A tyrosine on a loop of the DUF309 domain-containing protein from the TACK group marks our binding site, which extends onto neighboring helices. The binder is a nanobody. None of these designs has been made or tested, so all structures and binding effects are predictions.

Target: MDHSYYFDGNTKSISWVIENNETYAEQIRTHAENYYDLVSTEQSKYIALHVGLFWGIGRFVIKNSDTVNVMLDLKSMFDHLAENKIVNDPFIISKTRFIHQLIDQRGLQIRYNLIEQHQNRATSLLLQ

Starting nanobody: QVQLVESGGGLVQPGGSLRLSCAASGFTLSDYFMTWVRQAPGKGPEWIATIATSGKKRYADSTKGRFTISRDNAKNTLYLQMTSLKPEDTALYYCARVRVGPDGEFDFDYRGPGTQVTVSS

Predicted structure:
């Protein structure tokens, strides 16, 4: 199965959209008290990437060995995740480890795509 | 190897002040979101304050303006400065390291045994 995966986050909430030929799934969540109004926008986008992927697997939307086309609207995330540029934020390093663990554990085929902010289908969910 | 040890609790009169300390070992405290939680007798745990890796701080409404979270990176120590203490602040206070897992709720991977604060005349 080949999925399109959009995600977004701000200091208060995260959102994601997972779509394939058969299903469309979307969700928004408020950050937990430990994160709410404390995370940066960049940290929040990494949280959203992780939570949305974990949710998609747990709901059987994303299955083992599926292809996930990850849509990144932040150049720094693309440089880090797709091109292996080093980041110094310990929070992001730790989140990335968990994201990679999920990918490896499920045998997912990840394709990173850099998009513009207006192309991010998850952003409008944050405005609700 | 990861250890959190609180100190600085005790008996204090209403209107008084205390500073709680949380000494961290086995990890660099500034690499994590760190939290103070309290638990009064017969009640569930109550979130008090969190300090992010950036140094940004957030407080529960019940203690806002009276309590201040801070850290000293050189001493690897977290603090909670408490002022204008009230009897309802009586509780076991503990620090906790915020887990970086996917569920994100009140999810701590390590906490200390706590230090008792008793506010009584």
């Amino acid at each position: 199965m080949d999925h399109s995966y959009y995600f977004d986050g701000n200091t208060k909430s995260i959102s994601w959209v997972i779509e394939n030929n058969e299903t469309y799934a979307e969700q928004i969540r408020t950050h937990a008290e430990n994160y709410y109004d404390l995370v940066s926008t960049e940290q929040s986008k990494y949280i959203a990437l992780h939570v949305g992927l974990f949710w998609g697997i747990g709901r059987f939307v994303i299955k083992n060995s599926d292809t996930v086309n990850v849509m990144l609207d932040l150049k720094s995330m693309f440089d880090h995740l797709a091109e292996n540029k080093i980041v110094n934020d310990p929070f992001i390093i730790s989140k990335t480890r968990f994201i990679h663990q999920l990918i490896d554990q499920r045998g997912l085929q990840i394709r990173y795509n850099l998009i513009e902010q207006h192309q991010n289908r998850a952003t409008s969910l944050l405005l609700q | 190897q990861v250890q959190l040890v609180e100190s600085g609790g005790g008996l204090v009169q209403p209107g008084g002040s205390l500073r709680l300390s949380c000494a961290a070992s086995g990890f660099t405290l500034s690499d994590y979101f760190m939290t103070w939680v309290r638990q009064a007798p017969g009640k569930g745990p109550e979130w008090i304050a969190t300090i992010a890796t950036s140094g940004k701080k957030r407080y529960a409404d019940s203690t806002k303006g009276r309590f201040t979270i801070s850290r000293d990176n050189a001493k690897n120590t977290l603090y909670l400065q408490m002022t204008s203490l009230k009897p309802e602040d009586t509780a076991l206070y503990y620090c906790a390291r915020v887990r970086v897992g996917p569920d994100g709720e009140f999810d701590f991977d390590y906490r200390g045994p706590g230090t008792q604060v008793t506010v009584s005349s």

Numbering is sequential along each chain, not by an antibody scheme. The tyrosine is target Y35, and all three CDRs touch its loop. Each variant is built on the working design, the best so far.

We begin with R58K in CDR2. The arginine hydrogen-bonds to the backbone of target E33 and rests against target Y36 and L38. Our calculations indicate that the mutation strongly disfavors complex formation. No reliable pose emerges; in this particular sequence, lysine may hold the loop less securely.

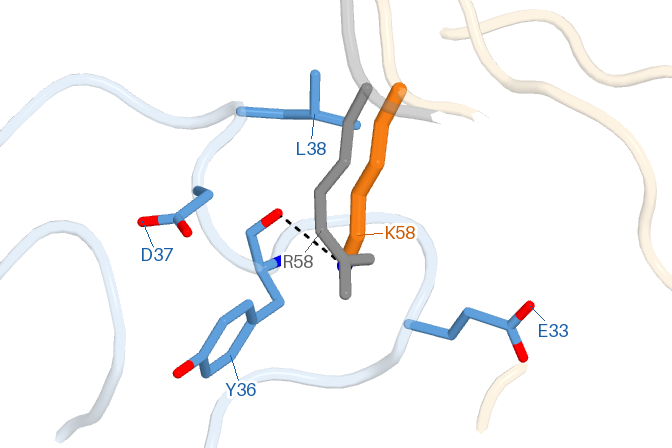
R58K near target E33, Y36, D37 and L38, with the old side chain gray, the new orange and target residues blue. Dashes in these pictures mark polar contacts in a single prediction; the discussion ignores those that don't recur across predictions.

V98I/F106W changes CDR3, where V98 lies against target N34 and Y35, and F106 grazes target E33 and N34. The predicted affinity far exceeds that of the working design, and both mutations are kept. I98 has no steady contact, but W106 meets target N34 and Y35. The larger ring plausibly covers the loop better, though the pair shares the credit.

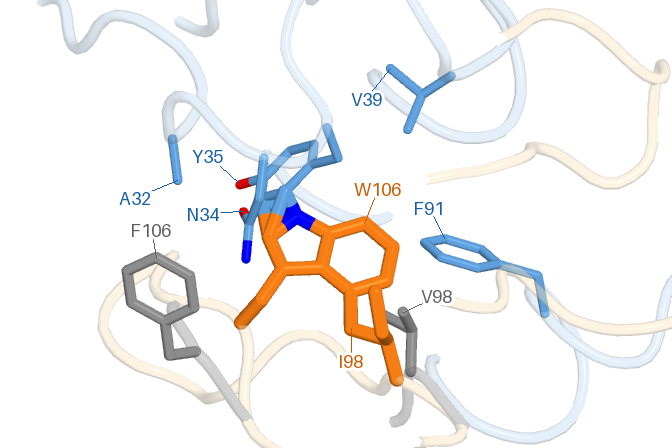
V98I/F106W near target N34, Y35 and F91, with the old binder laid onto the new pose.

R58N replaces the arginine touching target E33, Y36 and L38. It is predicted to weaken binding greatly. The pose is uncertain, and asparagine may be too short to span these residues.

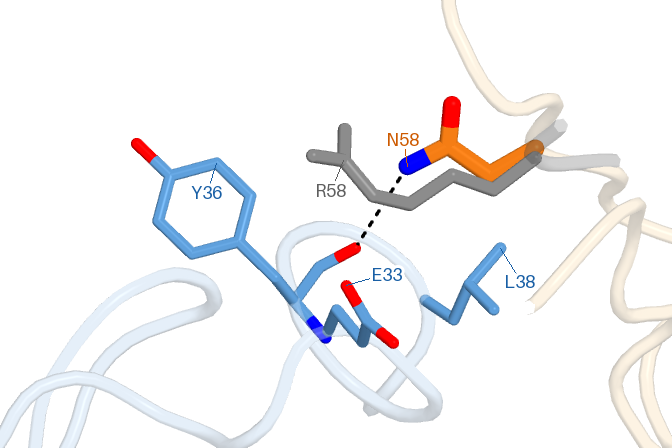
R58N near target E33, Y36 and L38.

In T50V/G104S, the CDR2 threonine bonds to the backbone of target N34 and touches target L38, while the CDR3 glycine's backbone bonds to target Y35. The pair yields a much looser binder in the model, with no dependable pose. Losing the hydroxyl or the glycine's flexibility could be responsible.

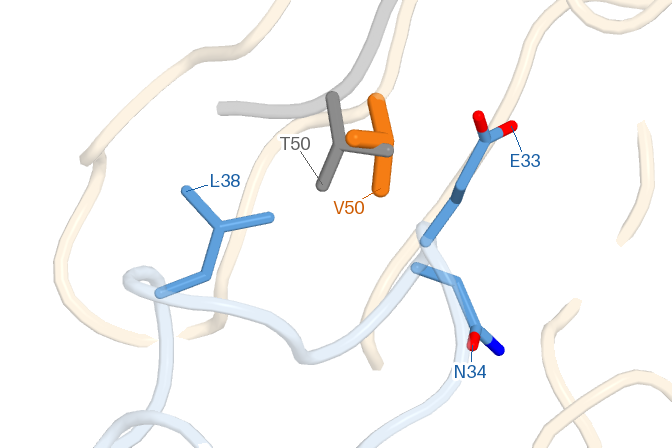
T50V near target E33, N34 and L38.

W106K removes the ring lying on target N34 and Y35. Calculations indicate that this disfavors the complex. Lysine finds no lasting partner, and binder T50 loses its bond to target N34, suggesting that the ring helps seat its neighbors.

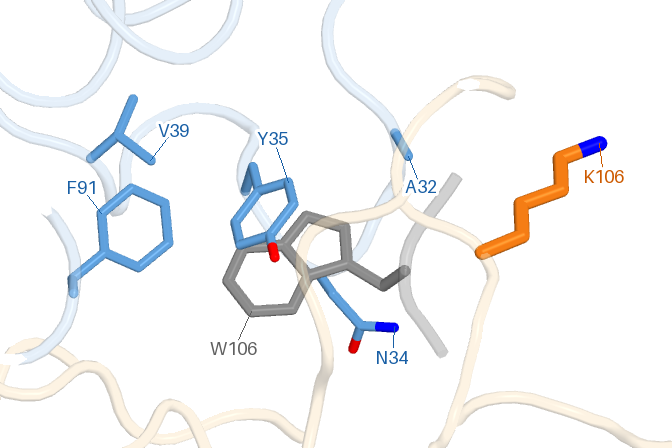
W106K near target N34, Y35 and F91.

R58F puts a ring where arginine meets target E33, Y36 and L38. Its computed affinity trails the working design's by far. No pose is convincing; phenylalanine's inability to supply the side-chain hydrogen bond is a likely cause.

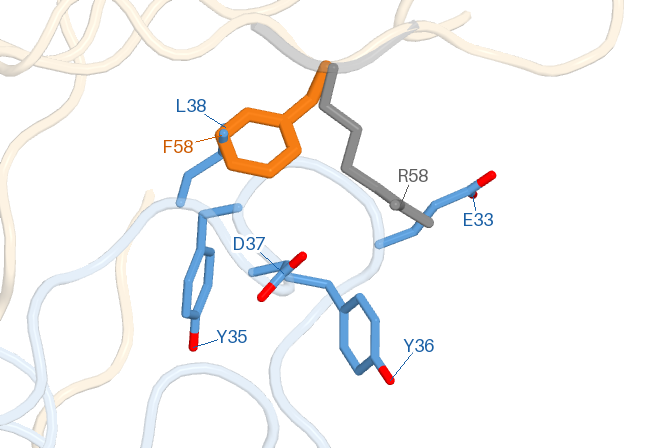
R58F laid onto the earlier design's pose, near target E33, Y36 and L38.

D103G alters a CDR3 residue whose backbone bonds to target R29. It is predicted to strengthen binding and joins the working design. G103 has no steady contact here, and binder W106 leaves target Y35, so contacts do not explain the gain. Glycine may let CDR3 turn more easily.

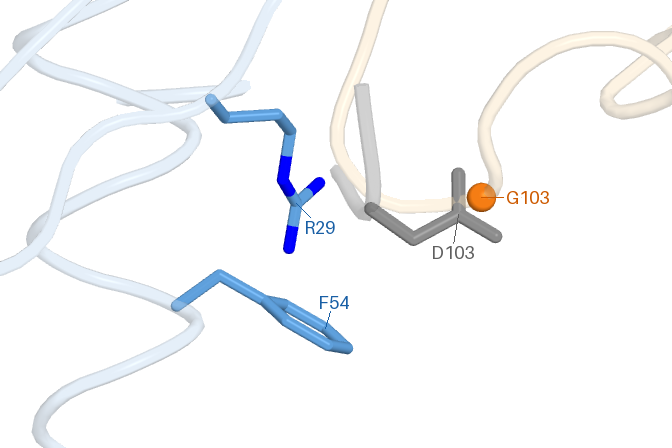
D103G near target R29 and F54.

R99F replaces a CDR3 arginine that leans on target F98 and bonds through its backbone to target K95. The result is a looser predicted binder. Phenylalanine still touches target F98, but the bond disappears, which may account for the loss.

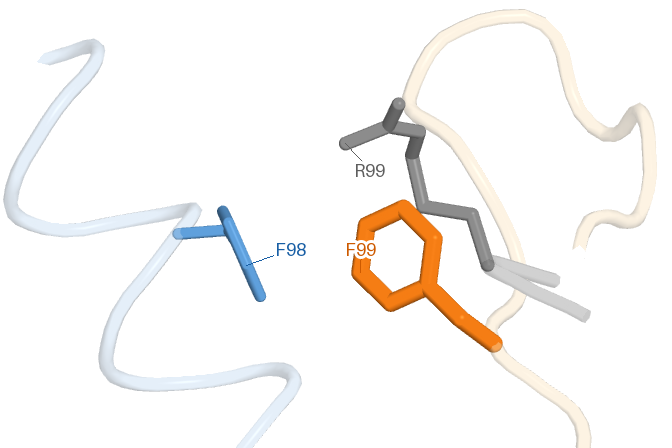
R99F beside target F98.

T50I/R99N/F108Y changes the threonine on target N34 and L38, the arginine on target K95 and F98, and a CDR3 phenylalanine brushing target N34. By our calculations, it strongly disfavors association. There is no trustworthy pose, though losing the hydroxyl at binder position 50 is again a suspect.

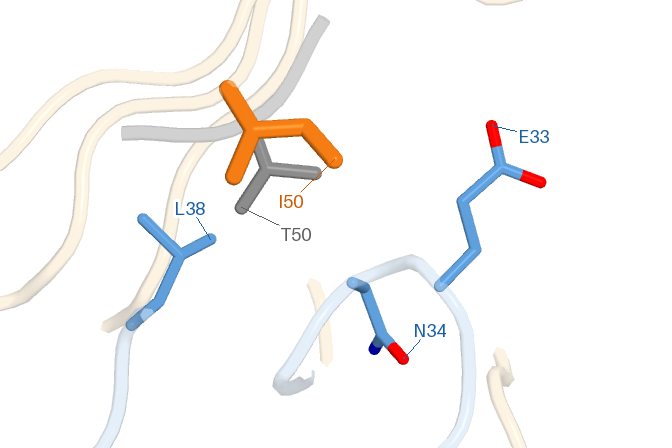
T50I near target E33, N34 and L38.

In K57T/R58K, K57 only grazes target L38, while R58 now bonds to the backbones of target E33 and Y36. Predicted affinity falls below that of the working design. K58 keeps both bonds but stops packing against target Y36. Binder T53 gains a bond to target Q43 as binder T50 loses its bond to target N34. Either mutation could carry the cost.

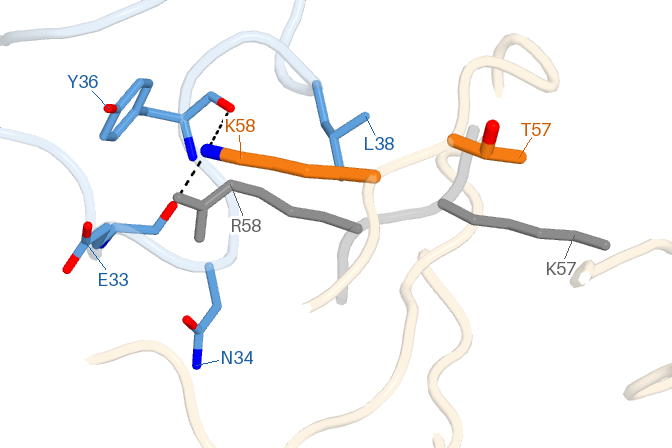
K57T/R58K near target E33, Y36 and L38.

I98D/P102L/E105L reworks CDR3. I98 skims target N34 and Y35, P102 sits on target H50, V51 and F54, and E105 bonds through its backbone to target N34, near the like charge of target E33. Binding is predicted to weaken sharply. D98 bonds to target N34, but both leucines make only glancing contact. Lost proline packing on the helix may contribute.

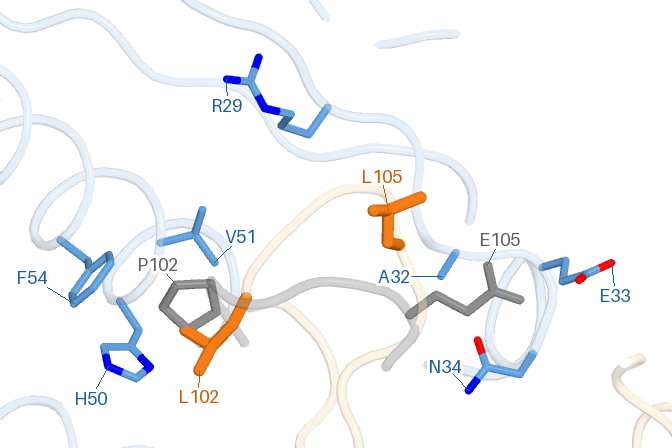
P102L and E105L near target E33, N34, H50 and F54.

R58K/D107N changes the arginine on target E33, Y36 and L38, plus a CDR3 aspartate with no steady contact. It yields a binder predicted to be about equivalent, so the working design stays. K58 retains both bonds to the target backbone, and N107 finds no partner. Lysine is apparently tolerable in this setting.

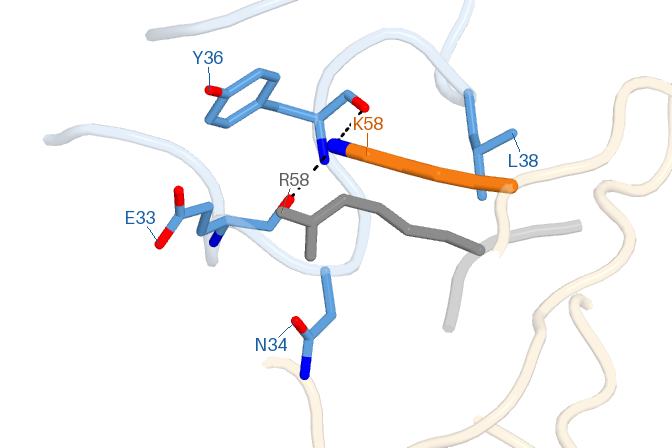
R58K near target E33, Y36 and L38.

F33Y adds a hydroxyl to the CDR1 ring nestled among target Y35, L38, V39 and F91. Calculations indicate that it strongly disfavors binding. The tyrosine bonds to target Q43 and the backbone of target L38, yet leaves target Y35. Accommodating a polar group probably disturbs this hydrophobic fit.

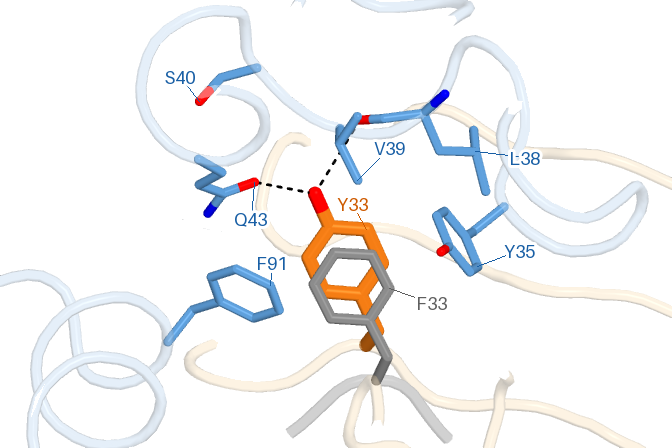
F33Y among target Y35, L38, V39, Q43 and F91.

R58I replaces the arginine bonded to target E33 and Y36. Its modelled affinity lies far below the working design's. No pose is reliable, plausibly because isoleucine offers neither reach nor a side-chain donor.

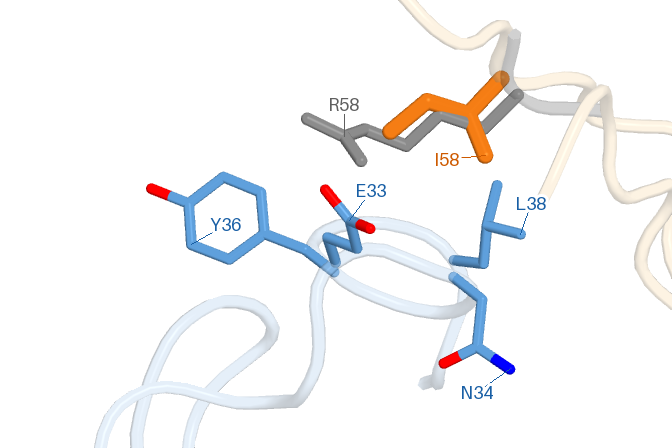
R58I near target E33, Y36 and L38.

K57T/R99E changes the lysine grazing target L38 and the arginine on target K95 and F98. It is predicted to weaken binding. E99 keeps the ring contact and forms a salt bridge with target K95, so contacts leave the loss unexplained. K57T, common to two weaker variants, may be costly.

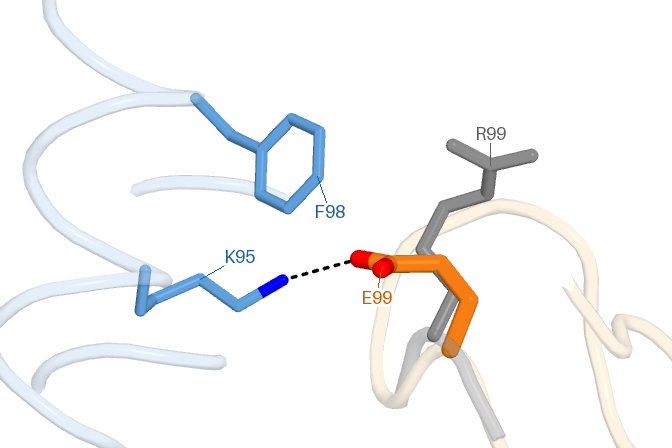
R99E near target K95 and F98.

R58K/R99E/F108Q changes the arginine on target E33, Y36 and L38, the arginine on target K95 and F98, and the ring brushing target N34. It yields a tighter predicted binder and becomes the working design. K58 keeps both bonds, E99 only skims its partners, and Q108 has no steady contact. Shifts elsewhere match those of K57T/R58K and R58K/D107N, so they do not explain the gain, and no single mutation can claim it.

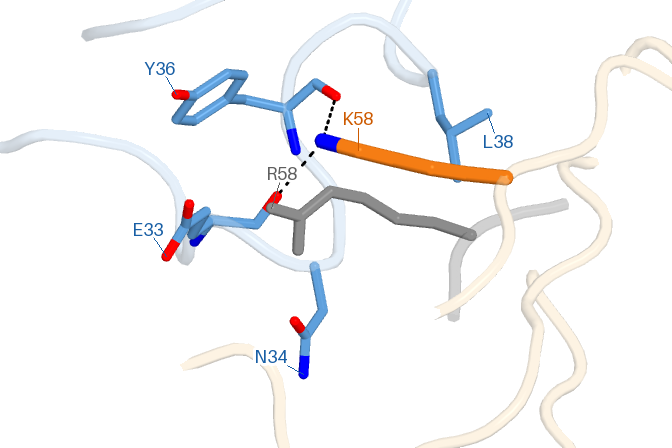
R58K near target E33, N34, Y36 and L38.

The best design carries R58K/V98I/R99E/D103G/F106W/F108Q. It has a confidently modelled interface and is predicted to bind far better than the start.

Final nanobody: QVQLVESGGGLVQPGGSLRLSCAASGFTLSDYFMTWVRQAPGKGPEWIATIATSGKKKYADSTKGRFTISRDNAKNTLYLQMTSLKPEDTALYYCARIEVGPGGEWDQDYRGPGTQVTVSS

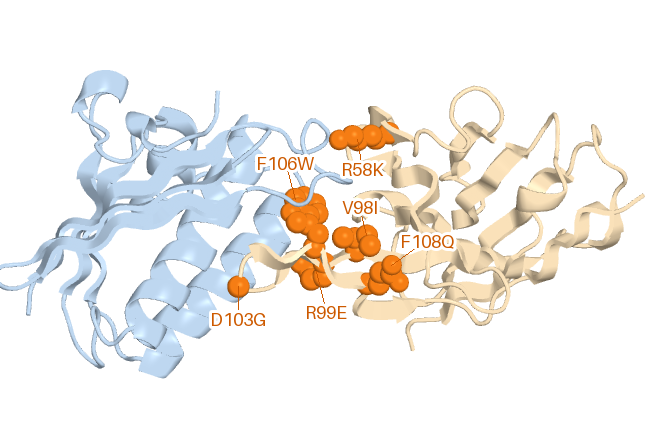
The final complex, with the target pale blue, the binder pale orange and side chains that differ from the start as orange spheres.

Against this target, the predictions favor aromatic packing around the loop. Binder F33 rests on target L38, V39 and F91, while binder W106 ends up against target H31, A32, Y35, V39 and I47. Binder position 58 needs a long donor for the backbones of target E33 and Y36: arginine or, in some combinations only, lysine. On the helices, the favored design places V100 against target I47 and F91 and P102 against target H50 and F54, followed by glycine at 103.

In the binder, the predictions argue against a hydroxyl at 33, short or nonpolar residues at 58, phenylalanine at 99 and lysine at 106. They also favor keeping T50, K57 and P102, though that evidence comes only from combined mutations.